# Binding methylglyoxal synthase from Reinekea thalattae

Target sequence: MKGKRNIALVAHDNKKKDLVEWAMQKQPLFETIGIFATGTTGRLIEEALGRPVQKLLSGPLGGDQQIGAKIAEGEIDLLIFFWDPLEPQPHDPDIKALLRIAALYNIPVACNRASADFMIHSPLLHEGYEREAPDFSLYTERQVATLS

Starting minibinder: HKSKAEIVEDFLKKYRPEYYKLFKKMKKIAENGEYPDGTISMKEAVRAFENLMLVELLDNPEDPALQKFFKELNQ

Structure prediction before any mutation:
């Protein structure tokens, strides 16, 4: 993972505009970083930045779950996920699951503008930073072994 | 021998019907090759639900159905 990094950009409807505006403002800081984005957000970011975005499924079609799969496969290195904490979230369990997978795989996560600013300004973004990747095979083997 | 995709689909159909509905939508998208704003592979769809079941196992490590599911996946 020393070469090109990939970032996932995700927002709930109320935060899509905020995320697109953030990306436009900060694009010079991540020009060489590949972008994954969900659904309509991906189309909006692609149009706003004028560069290719890998478009993932929309949230209702399992975009959050798809991001989790890509994190587990090592394809996504950074996650920016804006949601509105002041509104009820019908997909709260899906949000929690994604954040837990990101934590398990040691992925930097930014859930607000301040955290995203710190993340994208970090020199670690462009250096040869190697995050420690956990191995869960021993954990699942242990859980299976206790079935008898 | 069942594939990982079969193991996941059978478990969701029996034990997680709402996830099964979503898995079927992902499977259709994977087979058709595109959706208006994105696509997904069968490998990704299977991994997505393995992840969800792992999170559930971490929260309920004594669930026998989840333990059996992971025993099958690890063979």
């Amino acid at each position: 993972m020393k070469g090109k990094r990939n970032i996932a950009l995700v927002a709930h409807d109320n935060k899509k505009k905020d995320l697109v505006e953030w990306a436009m403002q900060k694009q010079p800081l991540f020009e060489t970083i590949g972008i994954f984005a969900t659904g309509t957000t991906g189309r909006l970011i692609e149009e706003a930045l004028g560069r290719p975005v890998q478009k993932l499924l929309s949230g209702p079609l399992g975009g959050d779950q798809q991001i989790g799969a890509k994190i587990a496969e090592g394809e996504i290195d950074l996650l920016i996920f804006f949601w509105d904490p002041l509104e009820p979230q019908p997909h709260d369990p899906d949000i929690k699951a994604l954040l837990r997978i990101a934590a398990l795989y040691n992925i930097p996560v930014a859930c607000n503008r301040a955290s995203a600013d710190f993340m994208i300004h970090s020199p670690l973004l462009h250096e040869g930073y190697e995050r420690e990747a956990p191995d869960f095979s021993l954990y699942t083997e242990r859980q299976v072994a206790t079935l008898s | 021998h069942k594939s990982k995709a079969e193991i996941v689909e059978d478990f969701l159909k029996k034990y997680r019907p709402e996830y099964y509905k979503l898995f079927k939508k992902m499977k259709k998208i994977a087979e058709n090759g595109e959706y208006p704003d994105g696509t997904i592979s069968m490998k990704e769809a299977v991994r997505a639900f393995e992840n969800l079941m792992l999170v559930e196992l971490l929260d309920n490590p004594e669930d026998p159905a989840l333990q059996k599911f992971f025993k099958e996946l690890n063979q």

All structures and outcomes here are computed predictions, with nothing measured experimentally.

## Helix 3 and its surroundings

Problem, round 1: What follows from editing the binder's M to A at position 26 (helix 2) and D to E at position 37 (a loop)?

Solution: The variant ranks far worse. Alanine loses methionine's contact with target G62, and glutamate fails to keep aspartate's salt bridge to target R43, despite having the same charge. The starting design remains the best design so far, and edits carry forward only when they improve on it.

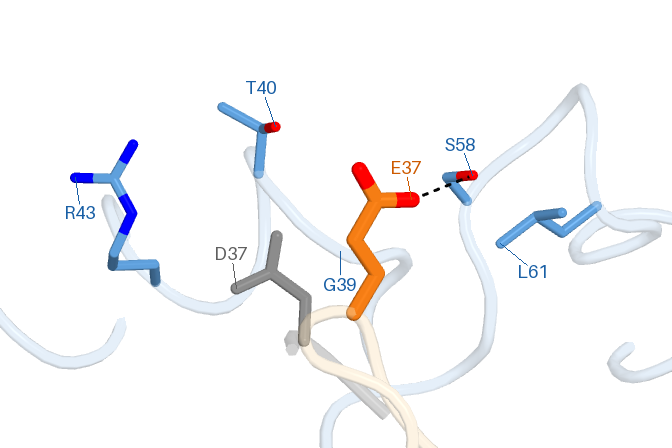
D to E at position 37 is shown near target G39, R43 and S58, with the old side chain gray, the new orange and target residues blue. Each close-up shows one of several predicted models, with close polar atoms joined by dashes; the text goes by what most predictions agree on, which may be fewer bonds.

Problem, round 2: How do E to Y at position 44 and V to I at position 55, both in helix 3, fare?

Solution: They are predicted to be strongly deleterious, and the binder cannot be placed reliably. Binder E44 normally hydrogen-bonds to target Q66 and pairs with target K70, while V55 touches target I101. Losing the negative charge may be responsible.

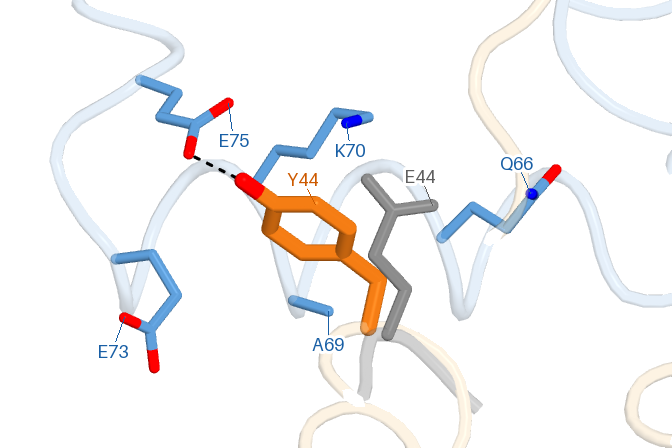
E to Y at position 44 appears beside target Q66 and K70.

Problem, round 3: What about A to P at position 48, L to W at position 54 and F to Y at position 70?

Solution: Predicted binding is far worse, with an uncertain pose. Binder A48 ordinarily rests against target Q65, whereas the other two positions only graze the target. Proline lacks a backbone hydrogen-bond donor and plausibly disrupts helix 3.

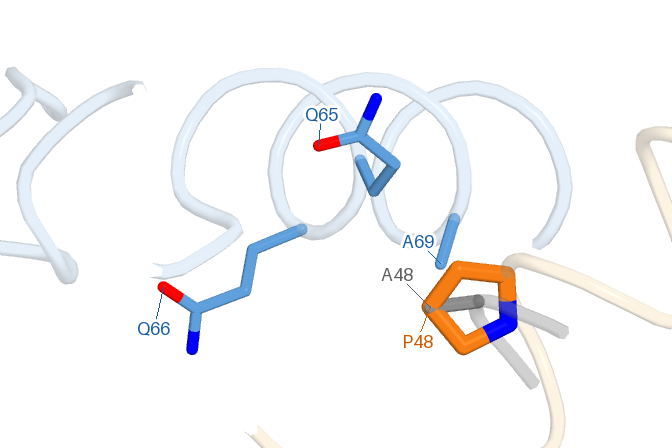
A to P at position 48 is drawn with target Q65, Q66 and A69.

Problem, round 4: What comes of N to L at position 51 (helix 3) and Q to I at position 67 (helix 4)?

Solution: The pair is predicted to be neutral. Leucine gives up a hydrogen bond to target G68's backbone but meets target A69, A72 and Y105, while isoleucine adds target Q143 and V144. Binder K43 loses its salt bridge to target E73, so gains and losses may cancel.

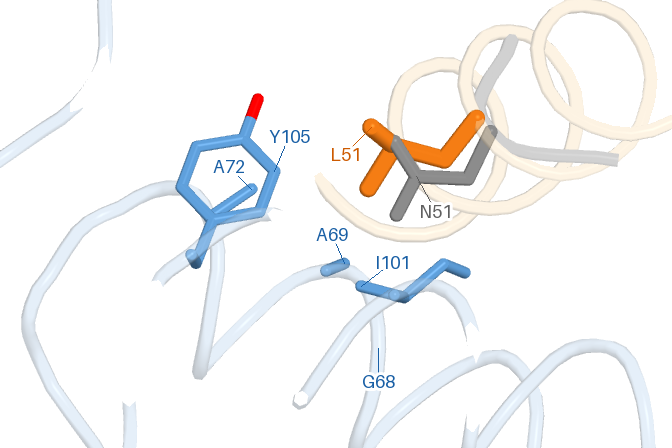
Target G68, A72 and Y105 surround N to L at position 51.

Problem, round 5: How do M to Q at position 26 and A to S at position 48 compare?

Solution: They rank about the same. Glutamine trades contact with target G62 for target L57 and a hydrogen bond to target L61's backbone. Serine, apparently small enough to fit, stays against target Q65 and bonds to its backbone. Extra hydrogen bonds need not improve a design.

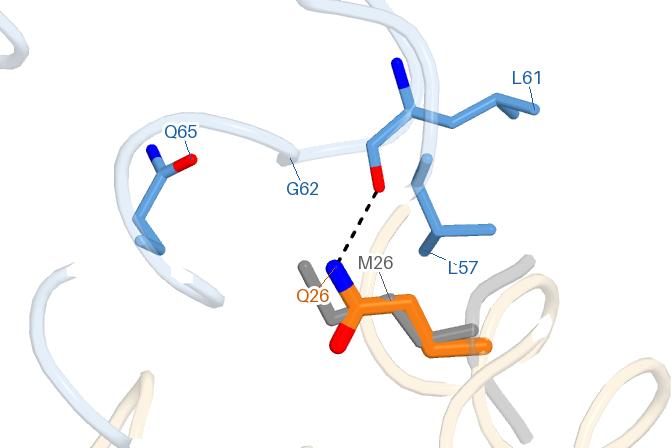
M to Q at position 26 appears with target L57, L61 and G62.

Problem, round 6: What happens with E to P at position 44 and, in a loop, P to T at position 61?

Solution: This variant ranks far worse and has no dependable pose. Binder P61 only brushes target Q143, so suspicion falls on position 44, where proline removes the charge and may distort the helix.

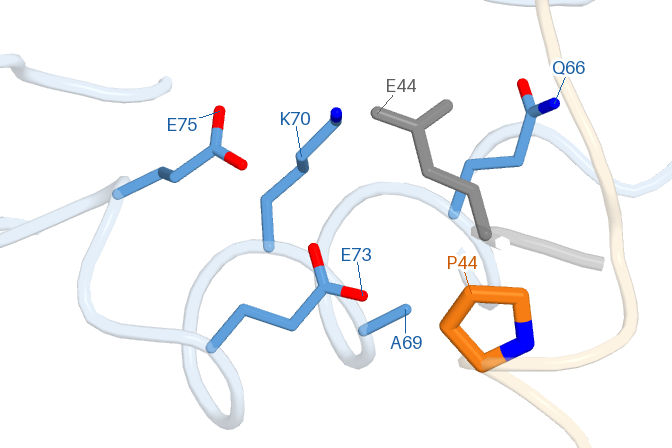
E to P at position 44 is shown with target Q66 and K70.

## The polar patch around target Q66 and E73

Problem, round 7: What is the effect of I to T at position 40, R to N at position 47 and P to A at position 61?

Solution: It is predicted to be strongly deleterious. Binder R47 lies along target A69 and A72 and forms a salt bridge with target E73; the shorter asparagine manages only a hydrogen bond to E73. In the loops, threonine loses target Q66, and alanine's new contact with target Q143 evidently cannot compensate.

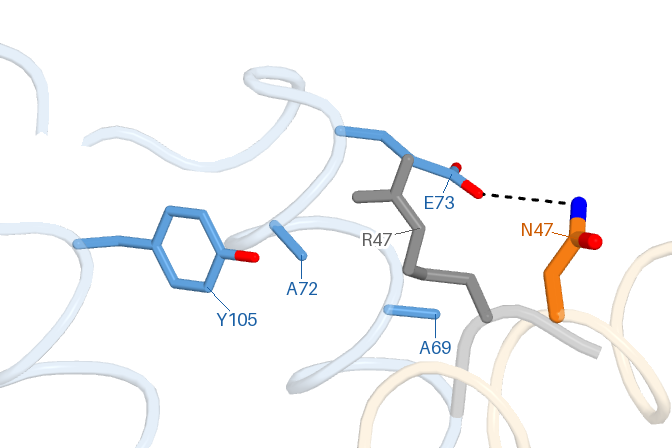
R to N at position 47 appears beside target A69, A72 and E73.

Problem, round 8: How do I to H at position 40 and E to N at position 44 perform?

Solution: The design is predicted to bind far worse. Both new residues hydrogen-bond to target Q66, but the salt bridges from binder positions 44 and 43 to target K70 and E73 disappear. Neutral polar groups seem poor substitutes for these charge pairs.

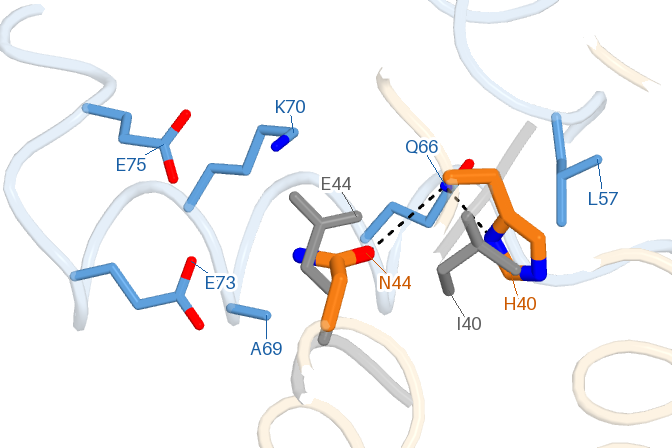
I to H at position 40 and E to N at position 44 are drawn with target L57, Q66 and K70.

## The helices bearing target R100, Y139 and L147

Problem, round 9: What follows from L to R at position 58 (helix 3) and K to R at position 71 (helix 4)?

Solution: The result ranks worse. Binder R58 hydrogen-bonds to target Y139 but loses leucine's packing against target R100 and L104, perhaps because the two arginines repel. Position 71 still touches target V144.

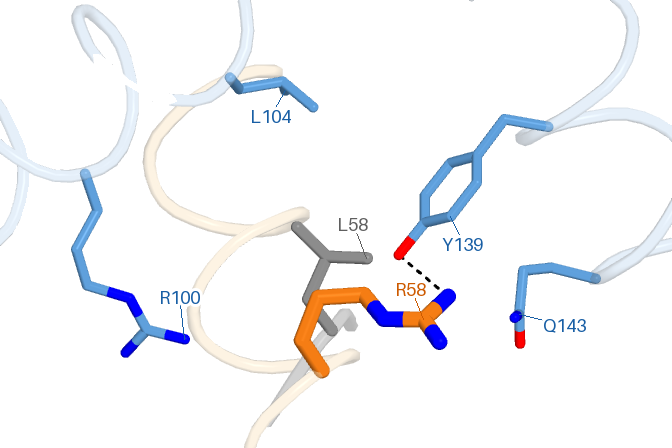
Target R100, L104 and Y139 frame L to R at position 58.

Problem, round 10: In helix 4, what do Q to K at position 67 and K to E at position 68 do?

Solution: Predicted binding is essentially unchanged. Binder K67 preserves the contact with target L147, and position 68 loses only a glancing touch there, suggesting a tolerant edge.

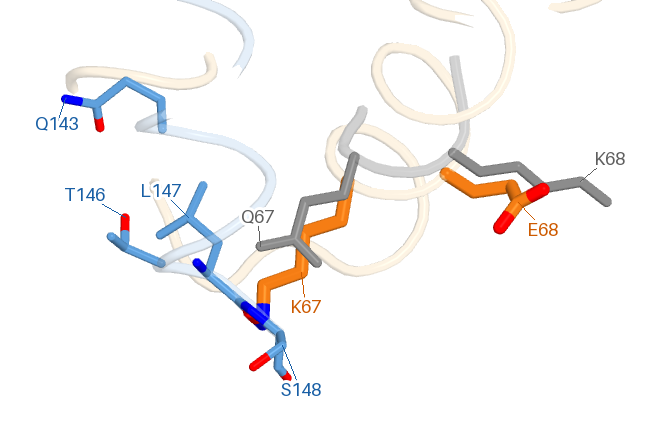
Q to K at position 67 and K to E at position 68 appear near target L147.

Problem, round 11: What about Y to L at position 35, N to D at position 51 and L to A at position 58?

Solution: Together they are predicted to be deleterious. The smaller loop residue at 35 scarcely reaches target L61, and alanine largely withdraws from target R100, L104 and Y139. Aspartate swaps target G68 and I101 for Y105. Lost packing is a plausible cause.

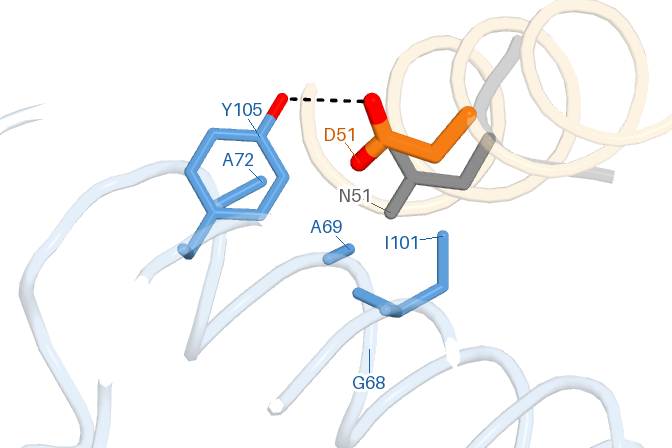
N to D at position 51 is shown with target G68, I101 and Y105.

## Helix 3 and the loop leading into it

Problem, round 12: How do G to N at position 38, E to L at position 44 and V to I at position 55 fare?

Solution: They rank far worse. Asparagine finds no steady partner, and leucine touches target Q66 and K70 without glutamate's hydrogen bond or salt bridge. That loss probably outweighs isoleucine's added reach to target A97 and R100.

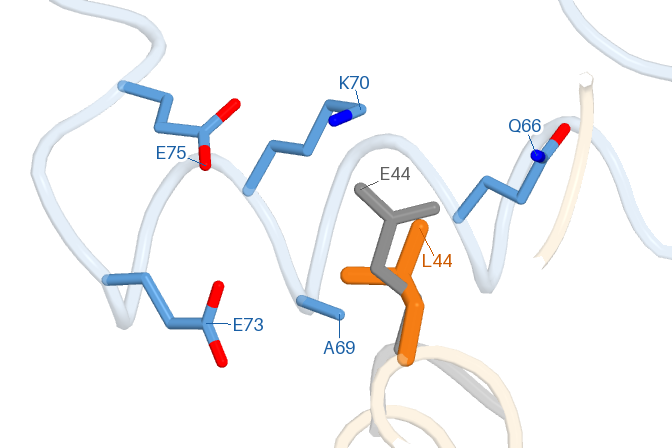
E to L at position 44 appears with target Q66, A69 and K70.

Problem, round 13: What comes of I to T at position 40 and D to F at position 59?

Solution: This pair is predicted to bind worse. Threonine again loses target Q66, and phenylalanine replaces the salt bridge to target R100 with simple packing. Binder K43's bridge to target E73 also breaks. Either edit could contribute.

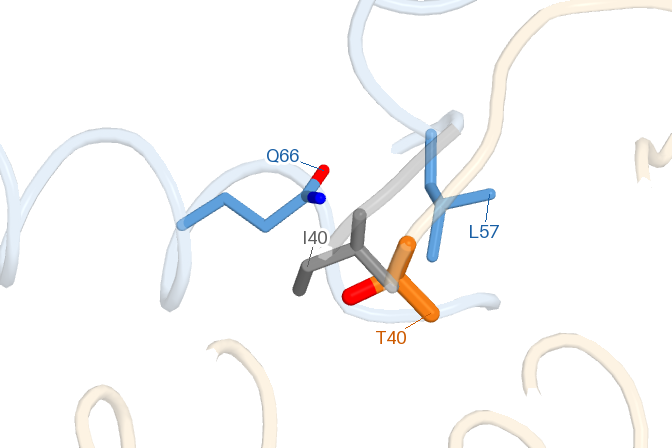
I to T at position 40 is drawn beside target L57 and Q66.

Problem, round 14: What happens with G to A at position 38 and L to I at position 58?

Solution: The variant ranks better and becomes the best design so far, carrying both edits forward. Alanine's methyl group settles against target L56 and L57, which glycine only skims. Isoleucine keeps target L104 and Y139 but loses R100, while binder L54 gains target F136 and Y139. Improved nonpolar packing at either site could explain the gain.

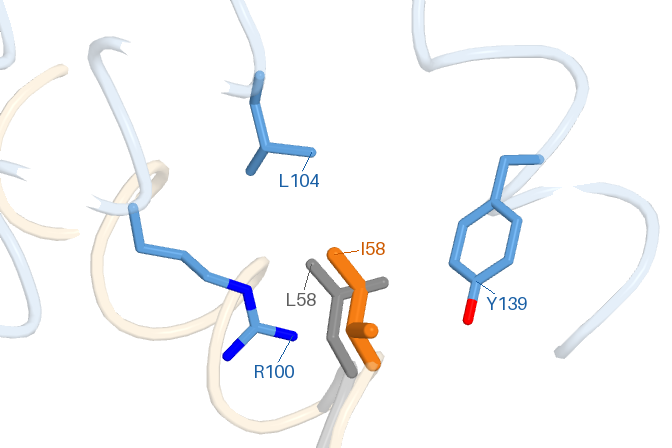
L to I at position 58 appears among target R100, L104 and Y139.

Problem, round 15: How do E to F at position 44, R to Q at position 47 and F to Y at position 70 perform?

Solution: They are predicted to be strongly deleterious, leaving no trustworthy pose. Removing the charges that pair with target K70 and E73 is a likely reason, though altering binder F70, which now rests on target T140, may also matter.

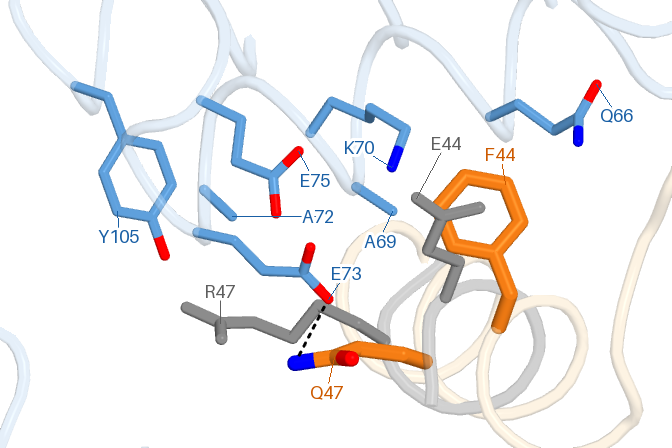
E to F at position 44 and R to Q at position 47 are shown with target K70 and E73.

Problem, round 16: What about L to Y at position 22 (helix 2), A to H at position 48 and L to I at position 57?

Solution: The design ranks far worse, and its placement is unresolved. The original residues touch target L61 and G62, Q65, and Q143, respectively. Bulky rings at 22 and 48 might crowd the interface, but no reliable contacts confirm this.

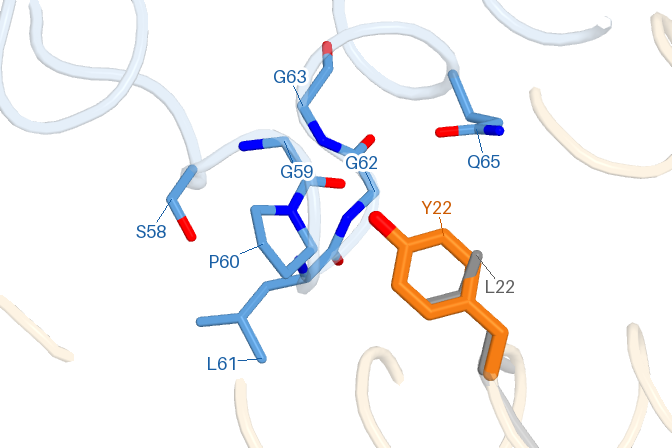
L to Y at position 22 is laid onto the earlier design's pose near target L61, G62 and Q65.

Problem, round 17: What follows from P to E at position 36, V to L at position 55 and K to R at position 71?

Solution: The combination is predicted to be beneficial, and all three edits are kept. Leucine retains target R100 and I101 and extends to A97, perhaps filling that surface better. The loop glutamate makes no lasting contact, and arginine stays on target V144. Binder M26 gains target L57, while binder I58 loses target L104. No edit can be credited alone.

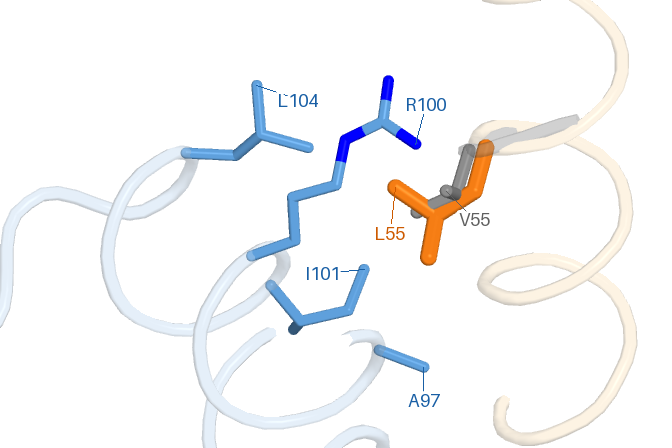
V to L at position 55 appears with target A97, R100 and I101.

## The whole interface

The overall best design combines the edits of rounds 14 and 17 and ranks far better than the start, with a confidently predicted interface.

Final sequence: HKSKAEIVEDFLKKYRPEYYKLFKKMKKIAENGEYEDATISMKEAVRAFENLMLLELIDNPEDPALQKFFRELNQ

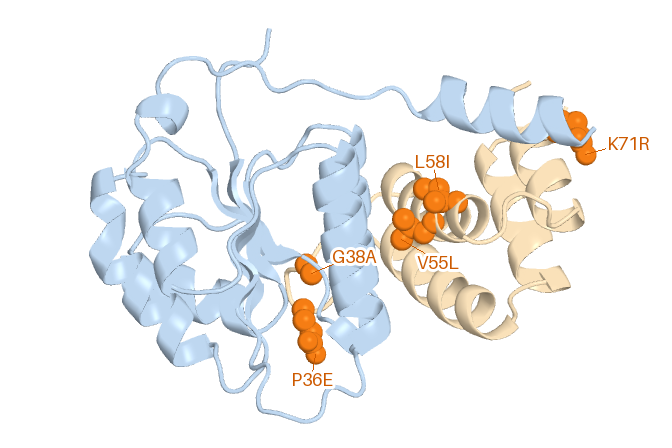
The final complex shows the target in pale blue and the binder in pale orange, with side chains that differ from the start as orange spheres.

The predictions favor a helix 3 with matched charges: binder E44 against target Q66 and K70, binder K43 and R47 against target E73, and binder D59 against target R100. Around these they favor nonpolar packing, with binder A38 and I40 on target L57, L22 and Y35 on target L61, L55 on target A97 and I101, and L54 and I58 on target Y139. Position 48, facing target Q65, appears to need a small residue such as alanine or serine.

The predictions disfavor replacing binder E44 or R47, putting proline inside helix 3, adding bulk at 48, making 40 polar, or placing arginine or alanine at 58. Because every round combines edits, each single-position preference remains an inference.